Q: The target is a cupin from Glaciimonas sp. PCH181, with this sequence: MEREEFANILLNEGFAEGIVVDKESNGFLDSHVHPFEAKALILSGELSLRVGDTEQLYQPGQVFHLPANTLHSERYGSVGVSYLVGRK

The starting nanobody, numbered sequentially along its chain, is: QVQLQESGGGLVQPGGSLRLSCAASGSIFSKLELGWYRQPPGKQREWVATIFSNGRIFYADSVKGRFAISRDNAKNTVYLQMNDLKPEDTAVYYCNAANLYGESWGQGTQVTVSS

Backbone model:
Amino acid sequence: MEREEFANILLNEGFAEGIVVDKESNGFLDSHVHPFEAKALILSGELSLRVGDTEQLYQPGQVFHLPANTLHSERYGSVGVSYLVGRK
Amino acid sequence: QVQLQESGGGLVQPGGSLRLSCAASGSIFSKLELGWYRQPPGKQREWVATIFSNGRIFYADSVKGRFAISRDNAKNTVYLQMNDLKPEDTAVYYCNAANLYGESWGQGTQVTVSS
Repeated sequence: MEREEFANILLNEGFAEGIVVDKESNGFLDSHVHPFEAKALILSGELSLRVGDTEQLYQPGQVFHLPANTLHSERYGSVGVSYLVGRK
Repeated sequence: QVQLQESGGGLVQPGGSLRLSCAASGSIFSKLELGWYRQPPGKQREWVATIFSNGRIFYADSVKGRFAISRDNAKNTVYLQMNDLKPEDTAVYYCNAANLYGESWGQGTQVTVSS
């Protein structure tokens, strides 16, 4: 998915204006929740998202979606990750 | 190129209050998503509170009802009012700002809650 198309999706679904987030190489963020919903487009690098027993790798052009209050953990690739995220 | 400077940390007794401030420069402040994170001793940095550019506010469950985030667009400053402080609130507190081009972090300010 291209960045412009993703930005339109964020707007149409009532997300706040997207922000770019960068994560460190080989980083890991242990299980946590947040009360906002998140939808993110991977711009560069890789992110592995674990929700329950499911772990999924996201690469540039792919979108991940976390509903509000979803317990998850994050692992970043060898060059980290950069993603555009909308939150609501 | 947002530059962030935290202040207001210190030593406080349980039940006490502190107000953290974070001055931002180098970008349009009203378009920033602003937040506070903390890193307790021996733990990973964890999210505390966020105020979106559209004014919506969210808190981590552990601080909800005790902490209040606010922003003053005229002063380019985001605040964290911390009330009813507990020993588990002891951490380095970091200011975060983000927009369409990236995010920036402050250097952190130490908050210690100890009797």

A: Every structure and every statement about binding here comes from computation, with no experimental measurement behind it.

Q: What does G102P, in the nanobody's CDR3, do?

A: Computed binding goes down sharply. G102 only grazes the target's V20, yet with proline the mutant has no reliable placement on the target. Proline restricts the backbone and lacks an amide hydrogen, so it may distort the stretch where the nanobody's N99 hydrogen-bonds to V20, backbone to backbone.

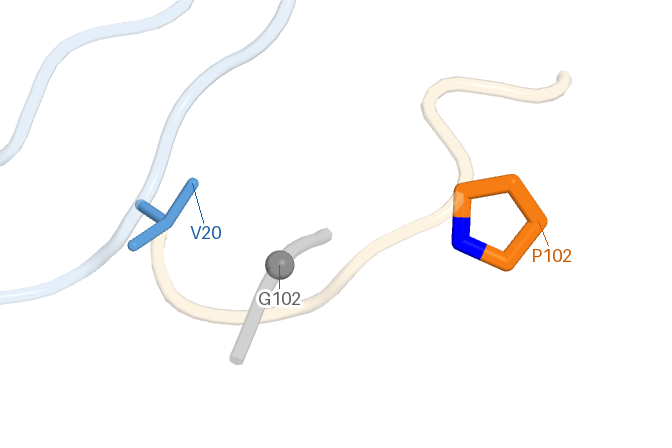
G102P modelled on the starting pose near target V20, with the old side chain in gray, the new one in orange and target residues in blue. Dashes in these pictures mark polar contacts in a single prediction; the text goes by what most predictions agree on, which may be fewer bonds.

Q: What about F58E in CDR2?

A: Computed binding holds about level. F58 rests against the target's P35, F36 and K88, while glutamate keeps only P35. Elsewhere, the nanobody's F52 loses target A16, but its S53 and R56 gain hydrogen bonds to the backbones of target E17 and K88, respectively. These gains may offset the lost packing. The starting design remains the current lead.

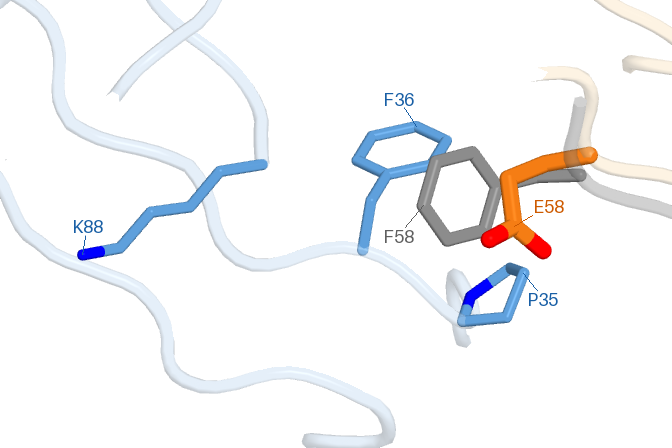
F58E with target residues P35, F36 and K88.

Q: And Y59F, one position along?

A: The mutant is predicted to bind about as tightly as the current lead. Either ring merely brushes the target's P35, so the hydroxyl of tyrosine seems to add little. The mutation is not kept.

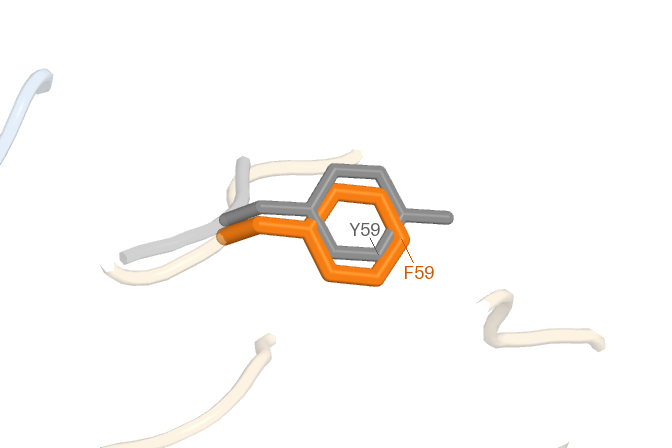
Y59F, with no target residue near enough to be drawn.

Q: How does E103Y in CDR3 fare?

A: It is predicted to bind far more weakly. E103 lies against the target's V21, and with tyrosine no dependable complex emerges. A bulky, rigid ring may fit poorly where a flexible polar chain sat, though there are no new contacts to confirm that.

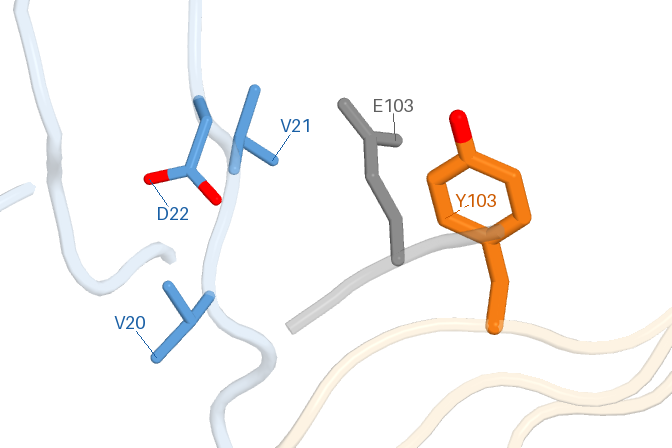
E103Y beside target V20, V21 and D22.

Q: What happens with E33W in CDR1?

A: Computed binding drops steeply. E33 sits against the target's I19 and forms a salt bridge with its R87, whereas the tryptophan mutant cannot be positioned with confidence. Tryptophan removes the negative charge and adds considerable bulk, and either could be responsible.

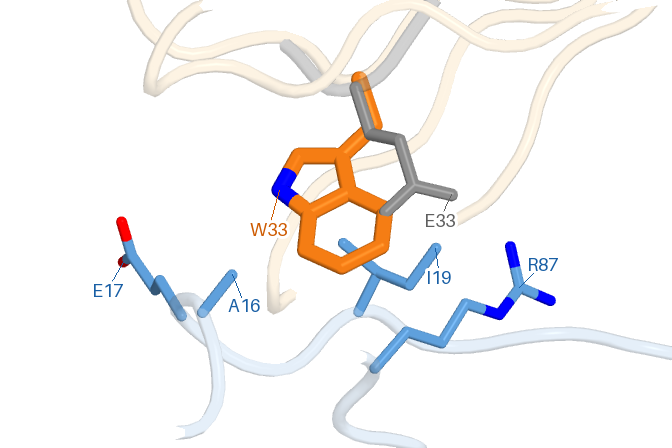
E33W among target A16, E17, I19 and R87.

Q: What does G102V do in CDR3?

A: Computed binding goes up, and this mutant becomes the current lead. Valine touches the target's V20 as lightly as glycine does. The difference appears next door, where the nanobody's E103 gains a hydrogen bond to the backbone of target D22, despite coming near that residue's negative charge. Valine favors an extended backbone and, unlike proline, keeps its amide hydrogen, so it may steady this segment in a useful shape.

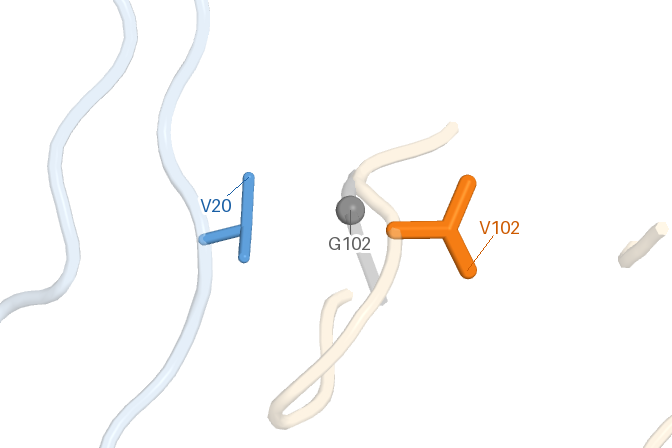
G102V next to target V20.

Q: How does S53T in CDR2 compare with that lead?

A: It is predicted to bind more tightly, so S53T joins G102V in the current lead. Threonine keeps serine's hydroxyl and adds a methyl group. Both make only glancing contact with the target's E17, so the contacts leave the gain unexplained.

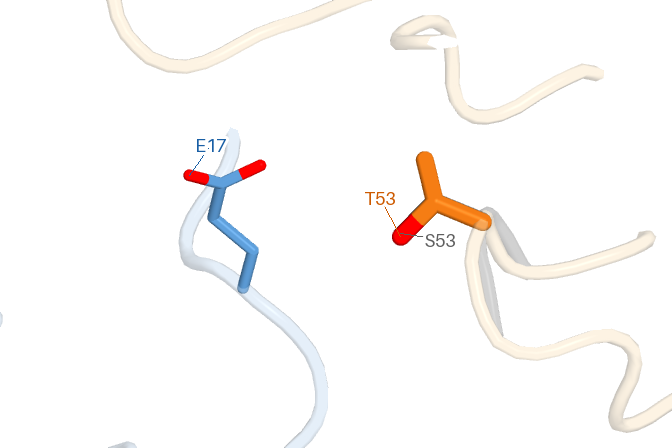
S53T next to target E17.

Q: What comes of L100Y in CDR3?

A: Computed binding goes up, and the mutation is carried forward. L100 hydrogen-bonds through its backbone to the target's R3 and leans on E17 and G18. Tyrosine keeps that bond, adds further hydrogen bonding to R3, and lies against R3 and L84 instead. An aromatic ring with a polar tip plausibly suits this patch, which combines an arginine with a hydrophobic leucine.

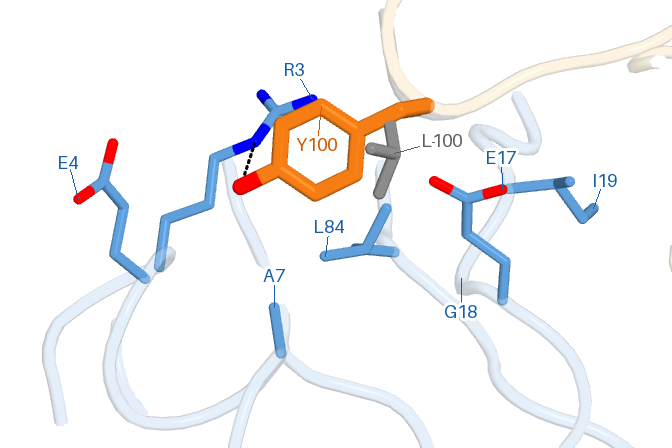
L100Y with surrounding target residues, including R3, E17, G18 and L84.

Q: And F52L in CDR2?

A: This mutant is predicted to bind more tightly, and it takes over as the current lead. F52 in the preceding lead touches the target's A16, F36, R87 and K88, while leucine retains just A16 and R87. The smaller, more flexible hydrophobic chain may settle there more easily, but the lost contacts do not themselves explain an improvement.

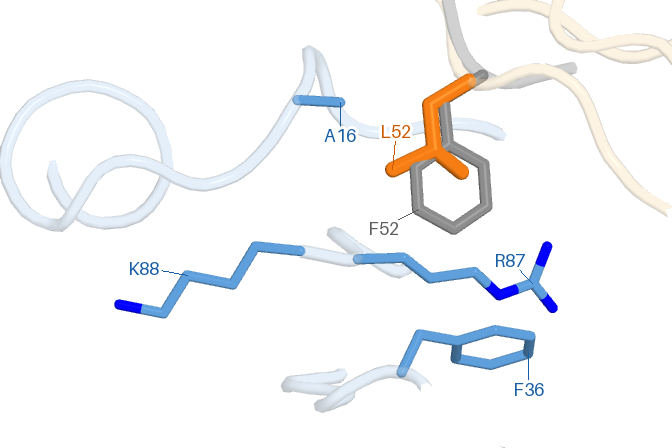
F52L among target A16, F36, R87 and K88.

Q: What is the effect of R56D, also in CDR2?

A: Computed binding goes down a long way, and R56 stays. Arginine only skims the target's K88, yet the aspartate mutant has no trustworthy bound arrangement. Simple charge pairing would favor an acid near lysine, so it cannot account for this. Arginine's reach, or some role in shaping the loop, may matter more.

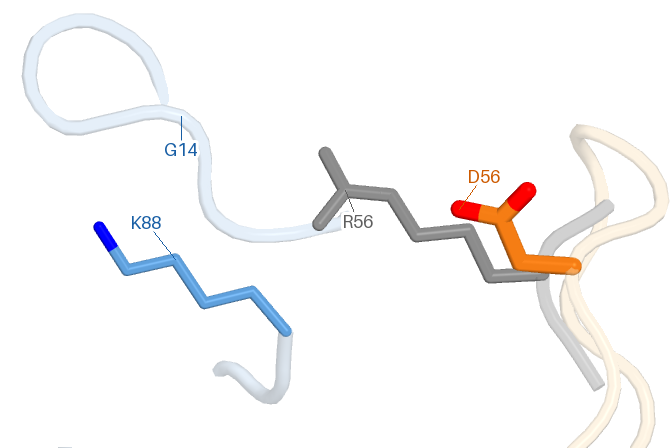
R56D modelled on the preceding lead's pose, near target G14 and K88.

Q: What about K31Q in CDR1?

A: Computed binding is essentially unchanged, and the mutation is left out. K31 has a faint contact with the target's E17, and glutamine has no consistent contact at all. Although lysine and glutamate carry opposite charges, this pair appears to contribute little.

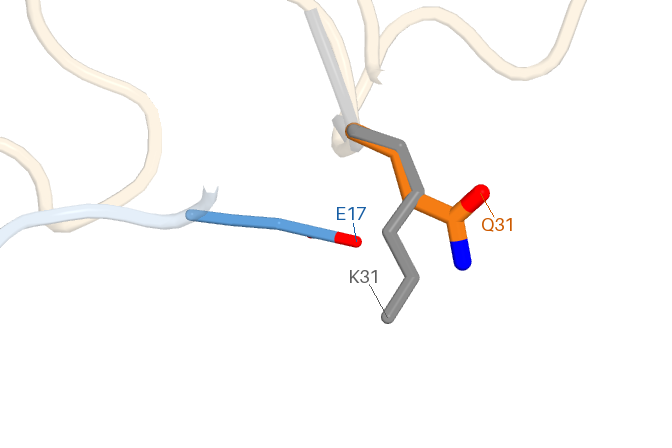
K31Q near target E17.

Q: How does T53G in CDR2 turn out?

A: The mutant is predicted to bind about as well as the current lead, which keeps threonine. By this stage T53 hydrogen-bonds to the backbone of the target's E17, while glycine just brushes A16. That bond therefore looks dispensable, and it offers no simple explanation for threonine's earlier advantage over serine.

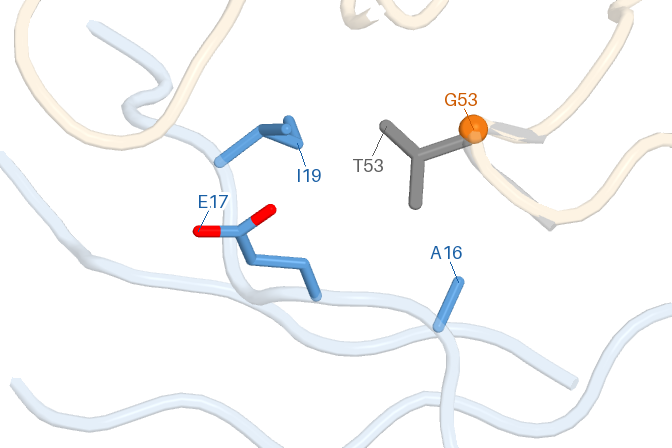
T53G with target A16, E17 and I19.

Q: What does N99D in CDR3 do?

A: Computed binding stays much the same, so N99 is retained. Asparagine and aspartate both make the backbone-to-backbone hydrogen bond with the target's V20. They are nearly identical in size and the bond uses neither side chain, which probably explains why the added charge is tolerated.

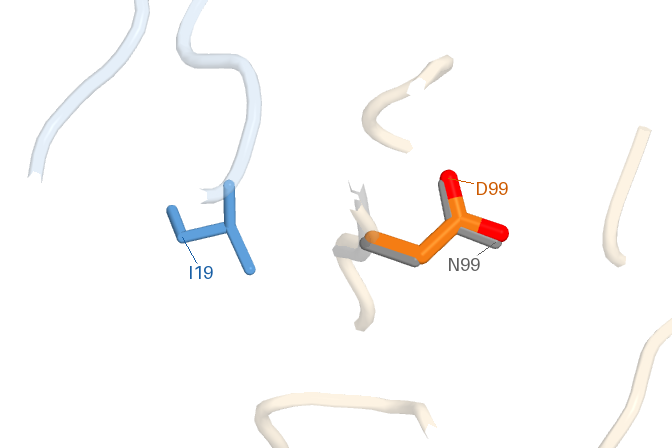
N99D beside target I19.

Q: And F58S in CDR2?

A: It is predicted to bind more weakly and is set aside. Phenylalanine's packing against the target's P35, F36 and K88 shrinks to light contact with P35 and F36. Serine is probably too short to cover this patch. The glutamate tolerated in the starting design also gives up packing, but it still rests on P35 and comes with new hydrogen bonds elsewhere.

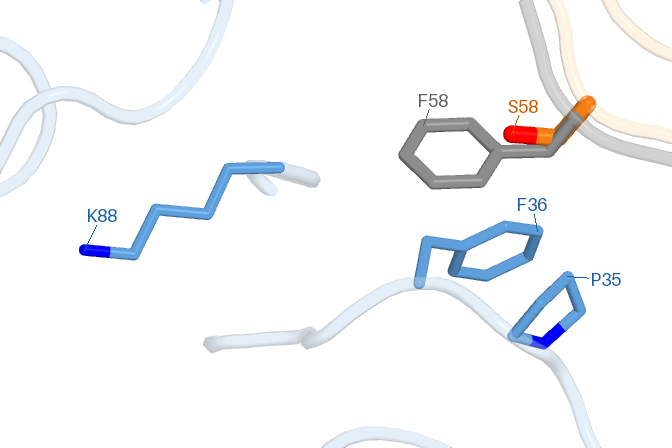
F58S with target P35, F36 and K88.

Q: What happens with N99F in CDR3?

A: Computed binding falls heavily, and the current lead stands. N99 provides the backbone pairing with the target's V20, while the phenylalanine mutant finds no convincing position on the target. Since aspartate is tolerated, the ring's bulk or hydrophobicity is the likely problem. Even a residue that binds through its backbone needs a side chain that fits.

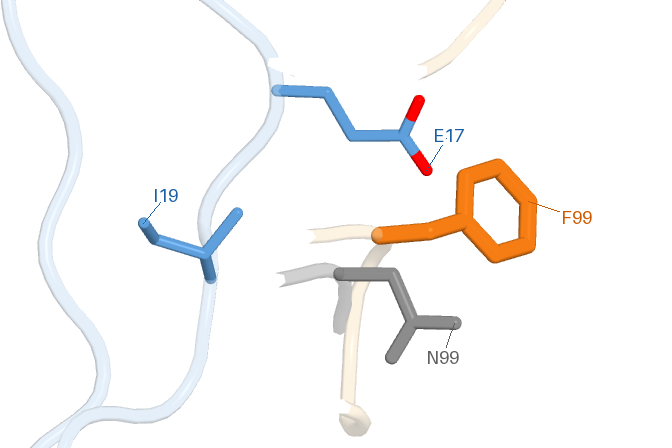
N99F near target E17 and I19.

Q: How does E103I in CDR3 compare?

A: Computed binding goes down, so E103 stays. In the current lead, glutamate hydrogen-bonds to the backbone of the target's D22 while sitting near its like charge. Isoleucine removes that charge conflict and nestles against V20 and D22, but loses the hydrogen bond. Together with the tyrosine result, this suggests that a flexible polar residue suits the position better than added hydrophobic contact.

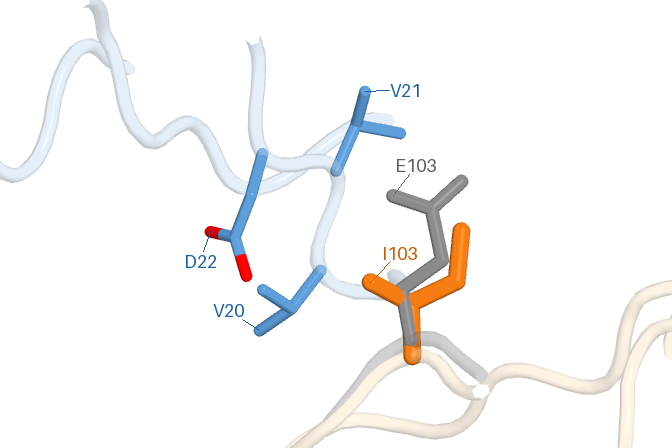
E103I beside target V20, V21 and D22.

Q: Which design comes out best overall?

A: The one carrying F52L/S53T/L100Y/G102V. It is predicted to bind far more tightly than the starting nanobody, with a confidently modelled interface. Its sequence is: QVQLQESGGGLVQPGGSLRLSCAASGSIFSKLELGWYRQPPGKQREWVATILTNGRIFYADSVKGRFAISRDNAKNTVYLQMNDLKPEDTAVYYCNAANYYVESWGQGTQVTVSS

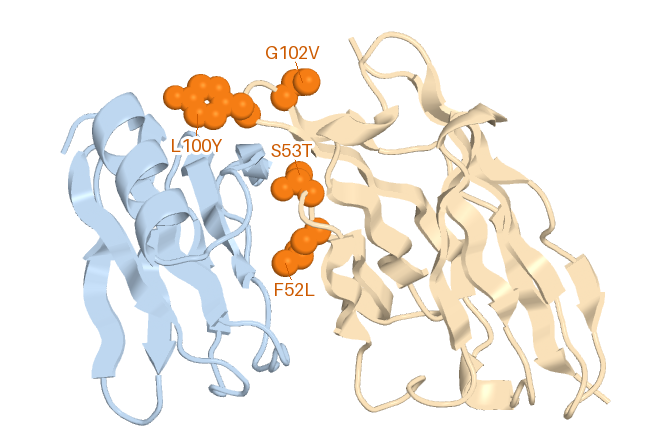
The whole final complex, with the target in pale blue, the nanobody in pale orange and the side chains that differ from the start as orange spheres.

Q: What does this target want from a binder?

A: The predictions favor a CDR3 that runs along the target's I19 to D22 strand. The nanobody's A98 rests on I19, and a compact polar residue at 99, asparagine or aspartate, pairs its backbone with V20. Tyrosine at 100 engages target R3 and L84, valine is preferred at 102, and glutamate at 103 hydrogen-bonds to the backbone of D22.

In the other loops, the predictions favor glutamate at 33 for the salt bridge to target R87, and leucine at 52 against A16 and R87. Position 58 does well with a side chain large enough to rest on target P35. Threonine is preferred to serine at 53, although glycine does about as well in the final design, and positions 31 and 59 tolerate the substitutions tried. The framework also contributes, with W47 against target H34, P35 and F36, and Q44 bonding to the backbones of F28 and D30, though neither position is tested by mutation.

The changes to avoid, by these predictions, are tryptophan at 33, phenylalanine at 99, tyrosine or isoleucine at 103, serine at 58, aspartate at 56 and proline at 102. Those last two show that a residue with very little target contact can still weigh heavily on computed binding.